How does an antibody grip a surface that is both oily and charged? The site here, on a PqqD family protein from Bacteroidota, is largely helical and mixes aromatic and aliphatic side chains with acids and bases. A binder has to cover the nonpolar parts without burying a charge that has no partner.

The target: MKINKDYKIKNIAGEKVIIQQGEYESDLTKIISFNASSEWLWSLFYDKEFTVEDVQQALLSRYQVDENQAKTDAEKWIHKLKENNLIQE

The starting antibody Fv: VH: QVQLVQSGGEVKKPGASVKVSCKASGYTLTKYLISWVRQAPGQGLEWMGWILRNSRFTNYEQKFQGRVTMTTDTSTGTAYMELRSLTSDDTAVYYCARGIVTGRSGGDLPAPVVWGQGTTVTVSS VL: DIQLTQSPDSLAVSLGERATINCKSSQSLLDDYPGKDSLAWYQQKPGQPPKLLIYWGDQLASGVPDRFSGSGSGTDFTLTISSLQAEDVAVYYCQQYLGGVYTFGGGTKVDIK

Here is the predicted structure of the unmutated complex.
């Protein structure tokens, strides 16, 4: 899977966000907030093809969590990105 | 036991490239994040980038983007940092460093704990 | 990028007295995932690589004497040496690891008065 490179994280008033605007003014604007760990994972995988295991190993390389918790949290992060159309493939 | 041993010092001319090695023994590099840090004479520490696993996942500090390449060779336990288009401003001691597992969960400490001895790179005409 | 500003640039402290070093970040270093500040402190002596003292803002690294302590949160952090020893003469650096790019503070030189 790949991150959709059409989006970049912006720093607005100290908040890390992606802004998704509709094609027309009548469409709703979506704001997707990124916490520090989500921003870190985004920067690591931004221009790379990756798997759930790659995200799990990244979490294990930074945080004192076990393999099962890291897998669960990797799946949650990927699921959030998929829900917001931030993943390609 | 974790040990990081770096290649010896080098003297380079401006415009050349340097490739510094960092050998880890007794572990698999694909489990650990390896950072490269440099220090110019009389100056502070400057983070250059990291590599996670087999060169697939790197992150470079913006000023080095396009000039630096970090790689690993898992068969030998060796990490490499190559810096291209050298100038006199690149004269520094170059360190490799990694975290180690310190908790009961099996994850790594993110801050570098184990450091190589440093490799002096001198860029002069 | 996250800027770290250390103060003072240098200080001289009598043996057995308290040394205090400050590190200020341009933005919060709180990482919600562990609920901890992504800040480390290092000691570096001449001709040697840095040595980790403190991680996650206030966690003492293995083998480091308990006269060293880290405190603060968010943007303002402090390294304290409660009773300076001769072997504590060094340069001290703070480092952040919150984002994809790590940065170091400028360093603080500690000498014996």

Residues are numbered sequentially along each chain, not by an antibody convention. Every structure and every effect on binding is a prediction, judged from how a model rates the interface, and nothing is measured. We compare each design with its parent, the best design up to that point.

## Design 1: both chains

We begin with heavy-chain p.Leu33Phe/p.Val101Thr/p.Gly107Tyr and light-chain p.Gly99Ser, which give a predicted loss. In the parent, Leu33 in CDR-H1, Gly107 in CDR-H3 and Gly99 in CDR-L3 only graze the target, and Val101 has no stable contact. The variant cannot be placed reliably. Replacing glycines may restrict the loops, but no substitution is isolated, and we keep the parent.

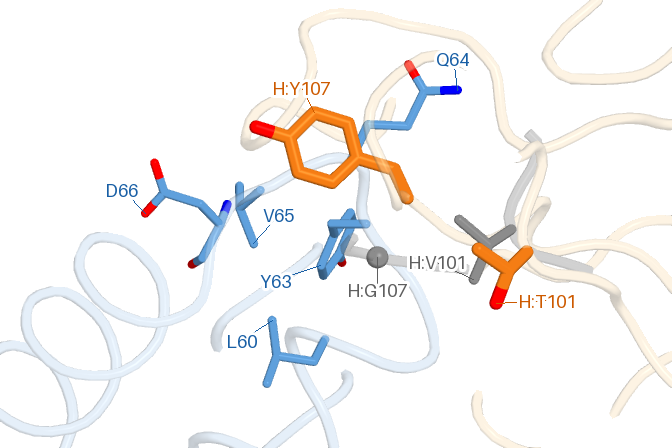
Heavy-chain p.Gly107Tyr/p.Val101Thr near target Leu60, Tyr63, Gln64 and Val65, with old side chains gray, new ones orange and target residues blue. Dashes in these pictures mark polar contacts in a single prediction; the text goes by what most predictions agree on, which may be fewer bonds.

## Design 2: heavy-chain Asp108

Heavy-chain p.Asp108Gly, in CDR-H3, is level with the parent by the score. Aspartate lies against target Ser61 and bonds backbone to backbone with target Leu60. Glycine keeps that hydrogen bond and adds one to target Tyr63, while heavy-chain Ser105 leaves target Val65. The carboxylate seems dispensable, as we might expect for a main-chain interaction. The parent stays.

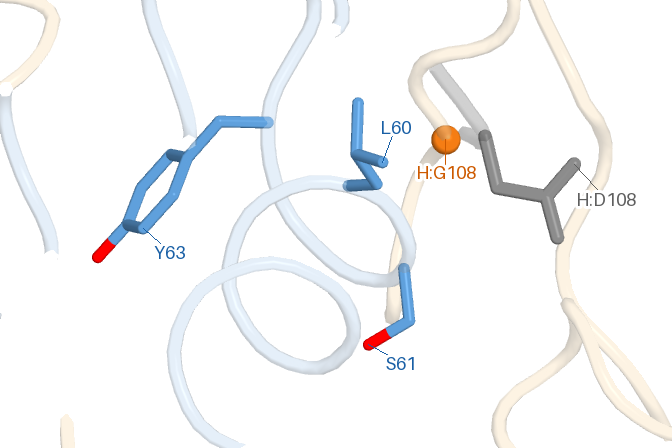
Heavy-chain p.Asp108Gly beside target Leu60, Ser61 and Tyr63.

## Design 3: CDR-H2, CDR-H3 and CDR-L3

With heavy-chain p.Leu52Met/p.Asp108Asn and light-chain p.Tyr97Asp/p.Gly99Glu, the antibody is far less likely to bind, by the model. In the parent, Leu52 rests on target Ala58, and the Tyr97 backbone bonds to target Arg62. No dependable arrangement emerges for the variant. The new acids in CDR-L3 might disturb that loop despite the nearby arginine, though any of the substitutions could contribute. We drop them.

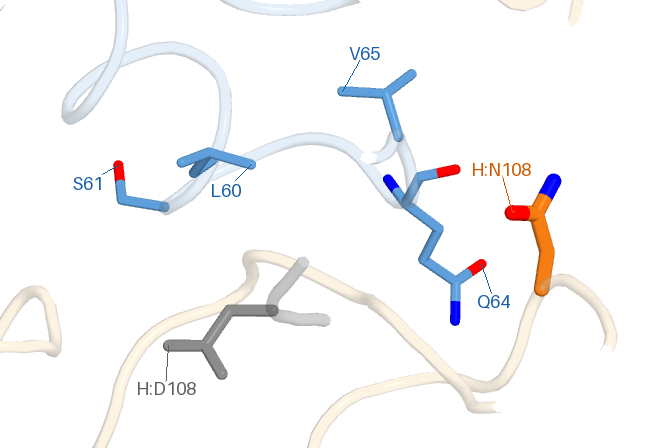
Heavy-chain p.Asp108Asn, laid onto the parent's pose, near target Leu60, Ser61, Gln64 and Val65.

## Design 4: light-chain Trp56

Light-chain p.Trp56Ser, in CDR-L2, brings a large predicted loss. The parent's indole lies against target Tyr63, and with serine the model is unsure where the antibody sits. A small hydroxyl side chain probably cannot replace that broad aromatic surface. Tryptophan stays.

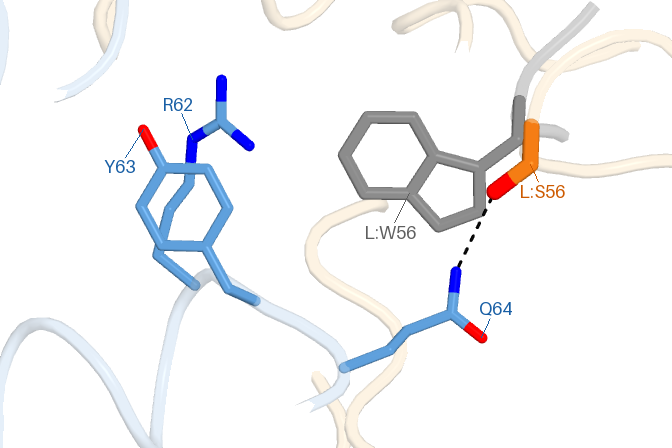
Light-chain p.Trp56Ser near target Arg62, Tyr63 and Gln64.

## Design 5: light-chain Asp31

Light-chain p.Asp31Ser, in CDR-L1, is far inferior by the score. Aspartate forms a salt bridge with target Arg62, hydrogen-bonds to target Tyr63 and touches target Ala36. The serine variant has no trustworthy pose. Serine can hydrogen-bond, but it is shorter and neutral, so charge and reach are the likely requirements. We keep the aspartate.

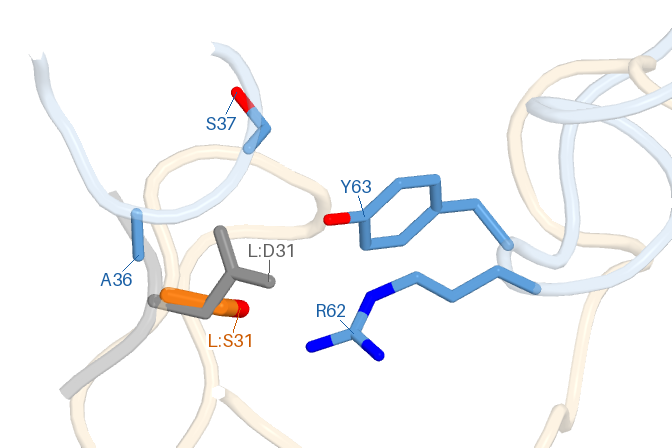
Light-chain p.Asp31Ser, overlaid on the parent's pose, with target Ala36, Ser37, Arg62 and Tyr63.

## Design 6: heavy-chain Leu52

Heavy-chain p.Leu52Phe, in CDR-H2, yields a predicted gain. Leucine reaches target Ala58, whereas phenylalanine spans target Leu44, Gln57, Ala58 and Ser61. The ring appears to fill this helical surface more completely.

Elsewhere, light-chain Tyr33 picks up target Val65. Heavy-chain Trp50 leaves target Trp40, and heavy-chain Thr58 and Thr102 lose their hydrogen bonds to target Lys48 and Gln64. Even with those losses, this becomes the parent.

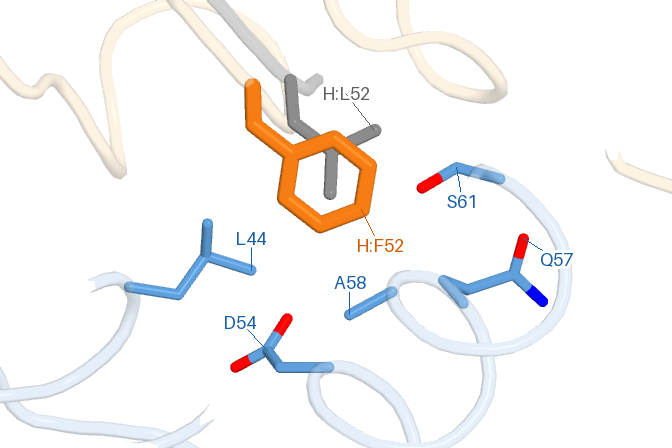
Heavy-chain p.Leu52Phe among target Leu44, Asp54, Gln57, Ala58 and Ser61.

## Design 7: CDR-H2 and CDR-H3

Heavy-chain p.Phe52Leu/p.Arg53Pro/p.Ser55Lys/p.Pro110Asp ranks worse. Leucine retains target Leu44 and Ala58 but gives up Gln57 and Ser61. Heavy-chain Arg53 and Arg56 both form salt bridges with target Asp54 in the parent, and both bridges disappear. The new Lys55 touches that acid without pairing with it, and Asp110 finds no partner. Reduced packing and lost charge pairing may both contribute, and the parent stands.

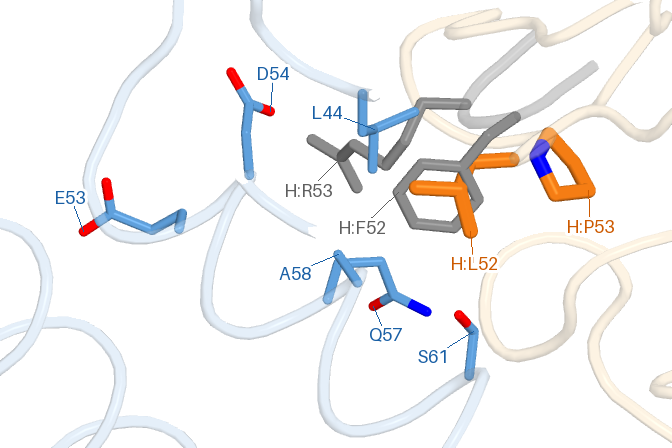
Heavy-chain p.Phe52Leu/p.Arg53Pro near target Leu44, Asp54, Gln57, Ala58 and Ser61.

## Design 8: heavy-chain 52 and CDR-H3

For heavy-chain p.Phe52Leu/p.Val101Thr/p.Asp108Phe/p.Pro112Ile, the predicted loss is large. Leucine holds only target Ala58, and heavy-chain Phe57 slips off target Phe50. Thr101 and Ile112 make no lasting contact. Phe108 does reach target Leu60 and Ser61, and heavy-chain Thr102 and Pro110 engage target Gln64 and Arg62. These CDR-H3 additions may not make up for poorer CDR-H2 packing, though the effects cannot be separated. Nothing carries forward.

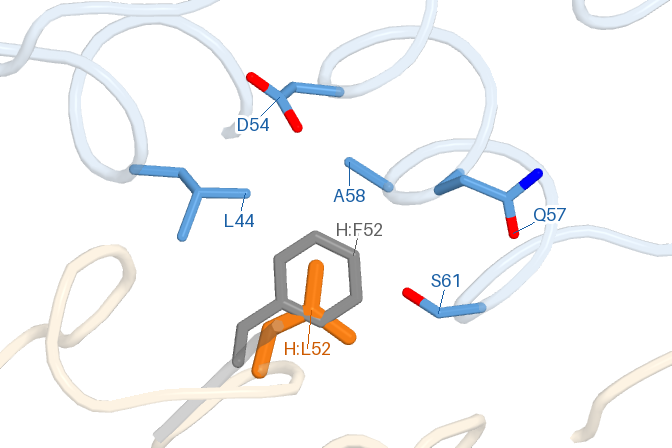
Heavy-chain p.Phe52Leu with target Leu44, Asp54, Gln57, Ala58 and Ser61.

## Design 9: light-chain Leu30

Light-chain p.Leu30Ser, in CDR-L1, ranks about the same. Either side chain merely brushes target Ala36, and light-chain Tyr33 gains a contact with target Leu59. Although it neighbours light-chain Asp31, this position seems peripheral. We stay with the parent.

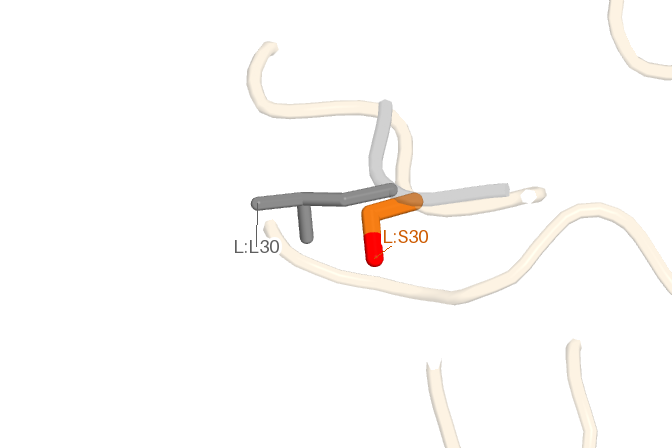
Light-chain p.Leu30Ser, with no target residue close enough to be drawn.

## Design 10: both chains

Heavy-chain p.Phe52Gln/p.Arg56His/p.Pro110Gly with light-chain p.Tyr102Trp ranks far worse. The model settles on no clear pose. Glutamine puts a polar amide where the ring covers target Leu44 and Ala58, and histidine, mostly neutral, is a poor replacement for arginine opposite target Asp54. Both are plausible causes, since the other substituted residues have only glancing contacts in the parent. We discard the set.

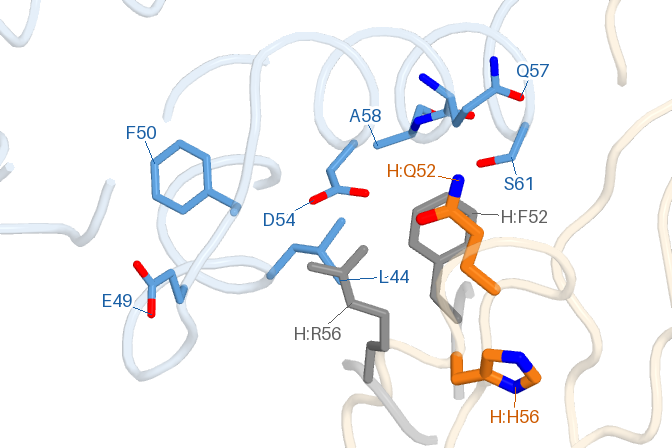
Heavy-chain p.Phe52Gln/p.Arg56His near target Leu44, Phe50, Asp54 and Ala58.

## Design 11: heavy-chain Phe57

Heavy-chain p.Phe57Asp, in CDR-H2, makes binding much less likely, by the model. Phenylalanine nestles among target Leu44, Phe45, Lys48, Phe50 and Asp54, while the variant has no reliable placement. Aspartate presumably pays for losing the ring and for bringing a charge into an oily patch beside another acid. Phenylalanine stays.

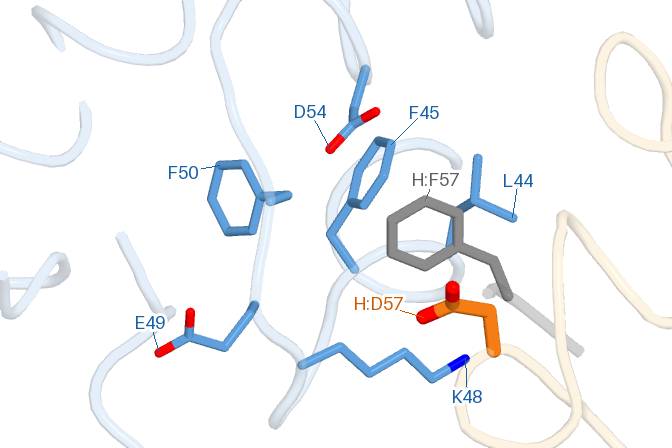
Heavy-chain p.Phe57Asp among target Leu44, Phe45, Lys48, Phe50 and Asp54.

## Design 12: CDR-H3, CDR-L1 and CDR-L3

Heavy-chain p.Ser105Glu/p.Pro110Leu plus light-chain p.Asp31Ser/p.Leu98Val is markedly inferior by the score. In the parent, Ser105 touches target Glu67, so glutamate could be repelled, and Leu98 lies on target Ala36 while its backbone bonds to target Arg62. The variant's pose is uncertain. We have seen p.Asp31Ser cause a large predicted loss alone, so we learn little about its companions. The parent remains.

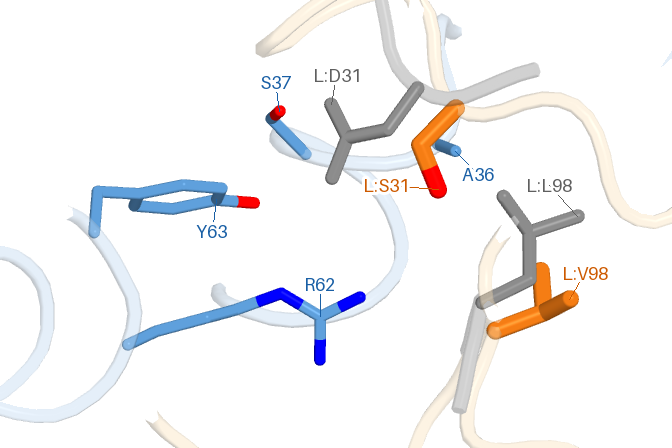
Light-chain p.Asp31Ser/p.Leu98Val near target Ala36, Ser37, Arg62 and Tyr63.

## Design 13: light-chain Tyr33

A predicted loss follows light-chain p.Tyr33His, in CDR-L1. Tyrosine contacts target Ser37, Tyr63 and Val65 and hydrogen-bonds to target Asp73. Histidine keeps only Tyr63, and the light-chain Leu98 backbone loses its bond to target Arg62. An aromatic ring alone seems insufficient without the phenol's length and hydroxyl. We keep tyrosine.

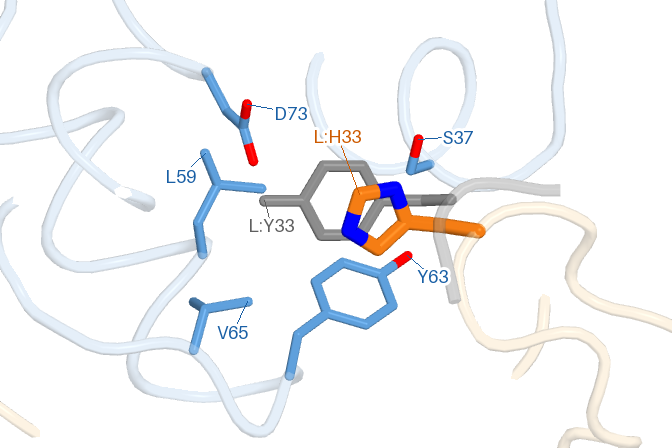
Light-chain p.Tyr33His with target Ser37, Leu59, Tyr63, Val65 and Asp73.

## Design 14: heavy-chain Thr102

Heavy-chain p.Thr102Tyr, in CDR-H3, is superior by the score. Threonine skims target Ser61, and tyrosine only skims target Arg62 and Gln64, so direct contacts do not explain the result. On the other chain, light-chain Tyr102 gains a hydrogen bond to target Trp40, which suggests an indirect effect. This is our new parent.

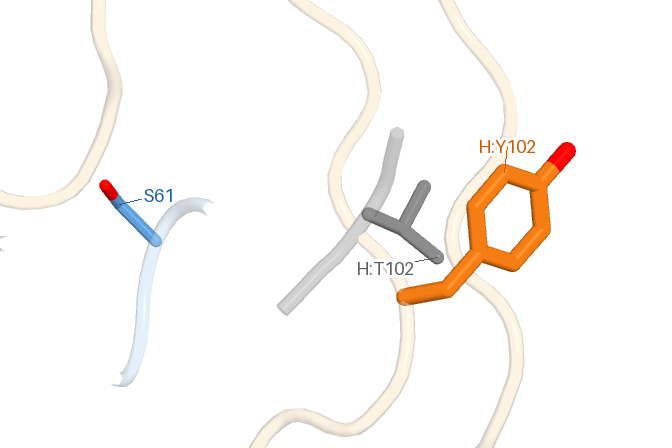
Heavy-chain p.Thr102Tyr near target Ser61.

## Design 15: both chains

Heavy-chain p.Ile34Met/p.Arg53Gly/p.Pro110Asp with light-chain p.Gly99Val ranks better. In CDR-L3, glycine only grazes target Trp40, whereas valine lies against target Ala36 and Glu39, although light-chain Asp31 leaves Ala36. Heavy-chain positions 34 and 110 have no stable contact before or after.

Removing Arg53 sacrifices its salt bridge to target Asp54 and its contact with target Gln57, but heavy-chain Arg56 still pairs with the acid. In CDR-H1, Lys31 now touches target Gln57 and bonds to it through the backbone, and Tyr32 meets target Ser61. Glycine may let those loops settle closer, but no single substitution can take the credit. All carry forward.

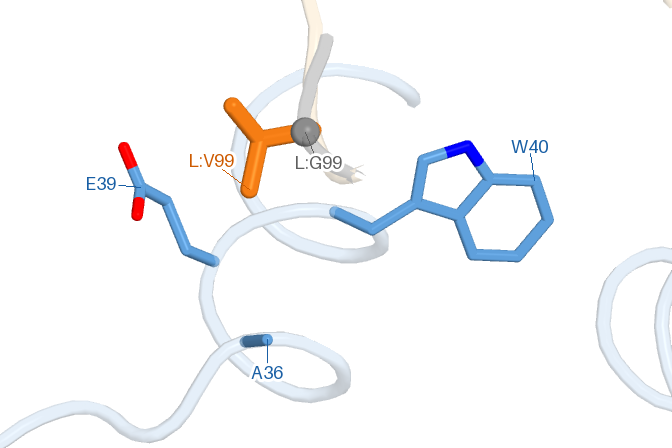
Light-chain p.Gly99Val beside target Ala36, Glu39 and Trp40.

## What this target wants

Design 15 is the best overall. It ranks far better than the start, with a confidently predicted interface, and carries heavy-chain p.Ile34Met/p.Leu52Phe/p.Arg53Gly/p.Thr102Tyr/p.Pro110Asp and light-chain p.Gly99Val.

Its sequence: VH: QVQLVQSGGEVKKPGASVKVSCKASGYTLTKYLMSWVRQAPGQGLEWMGWIFGNSRFTNYEQKFQGRVTMTTDTSTGTAYMELRSLTSDDTAVYYCARGIVYGRSGGDLDAPVVWGQGTTVTVSS VL: DIQLTQSPDSLAVSLGERATINCKSSQSLLDDYPGKDSLAWYQQKPGQPPKLLIYWGDQLASGVPDRFSGSGSGTDFTLTISSLQAEDVAVYYCQQYLVGVYTFGGGTKVDIK

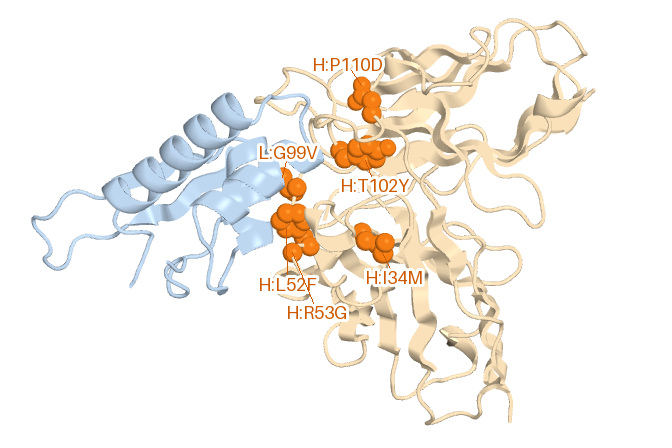
The final complex, with the target pale blue, the binder pale orange and side chains that differ from the start as orange spheres.

The predictions favor aromatic cover on the target's nonpolar patch: heavy-chain Phe52 over target Leu44 and Ala58, and heavy-chain Phe57 against target Phe45 and Phe50. Beside it, heavy-chain Arg56 pairs with target Asp54, though its importance is never tested alone.

Around target Arg62 and Tyr63, they favor an acid at light-chain 31, a large aromatic at light-chain 56, and a tyrosine at light-chain 33 that reaches target Asp73. Tyrosine is also preferred at heavy-chain 102, for less obvious reasons, while light-chain Val99 is supported only as part of a combination.

Light-chain 30 and heavy-chain 108 tolerate smaller residues. What the predictions disfavor is shrinking the central aromatics, putting a charge into the oily patch, or removing the acid that faces target Arg62.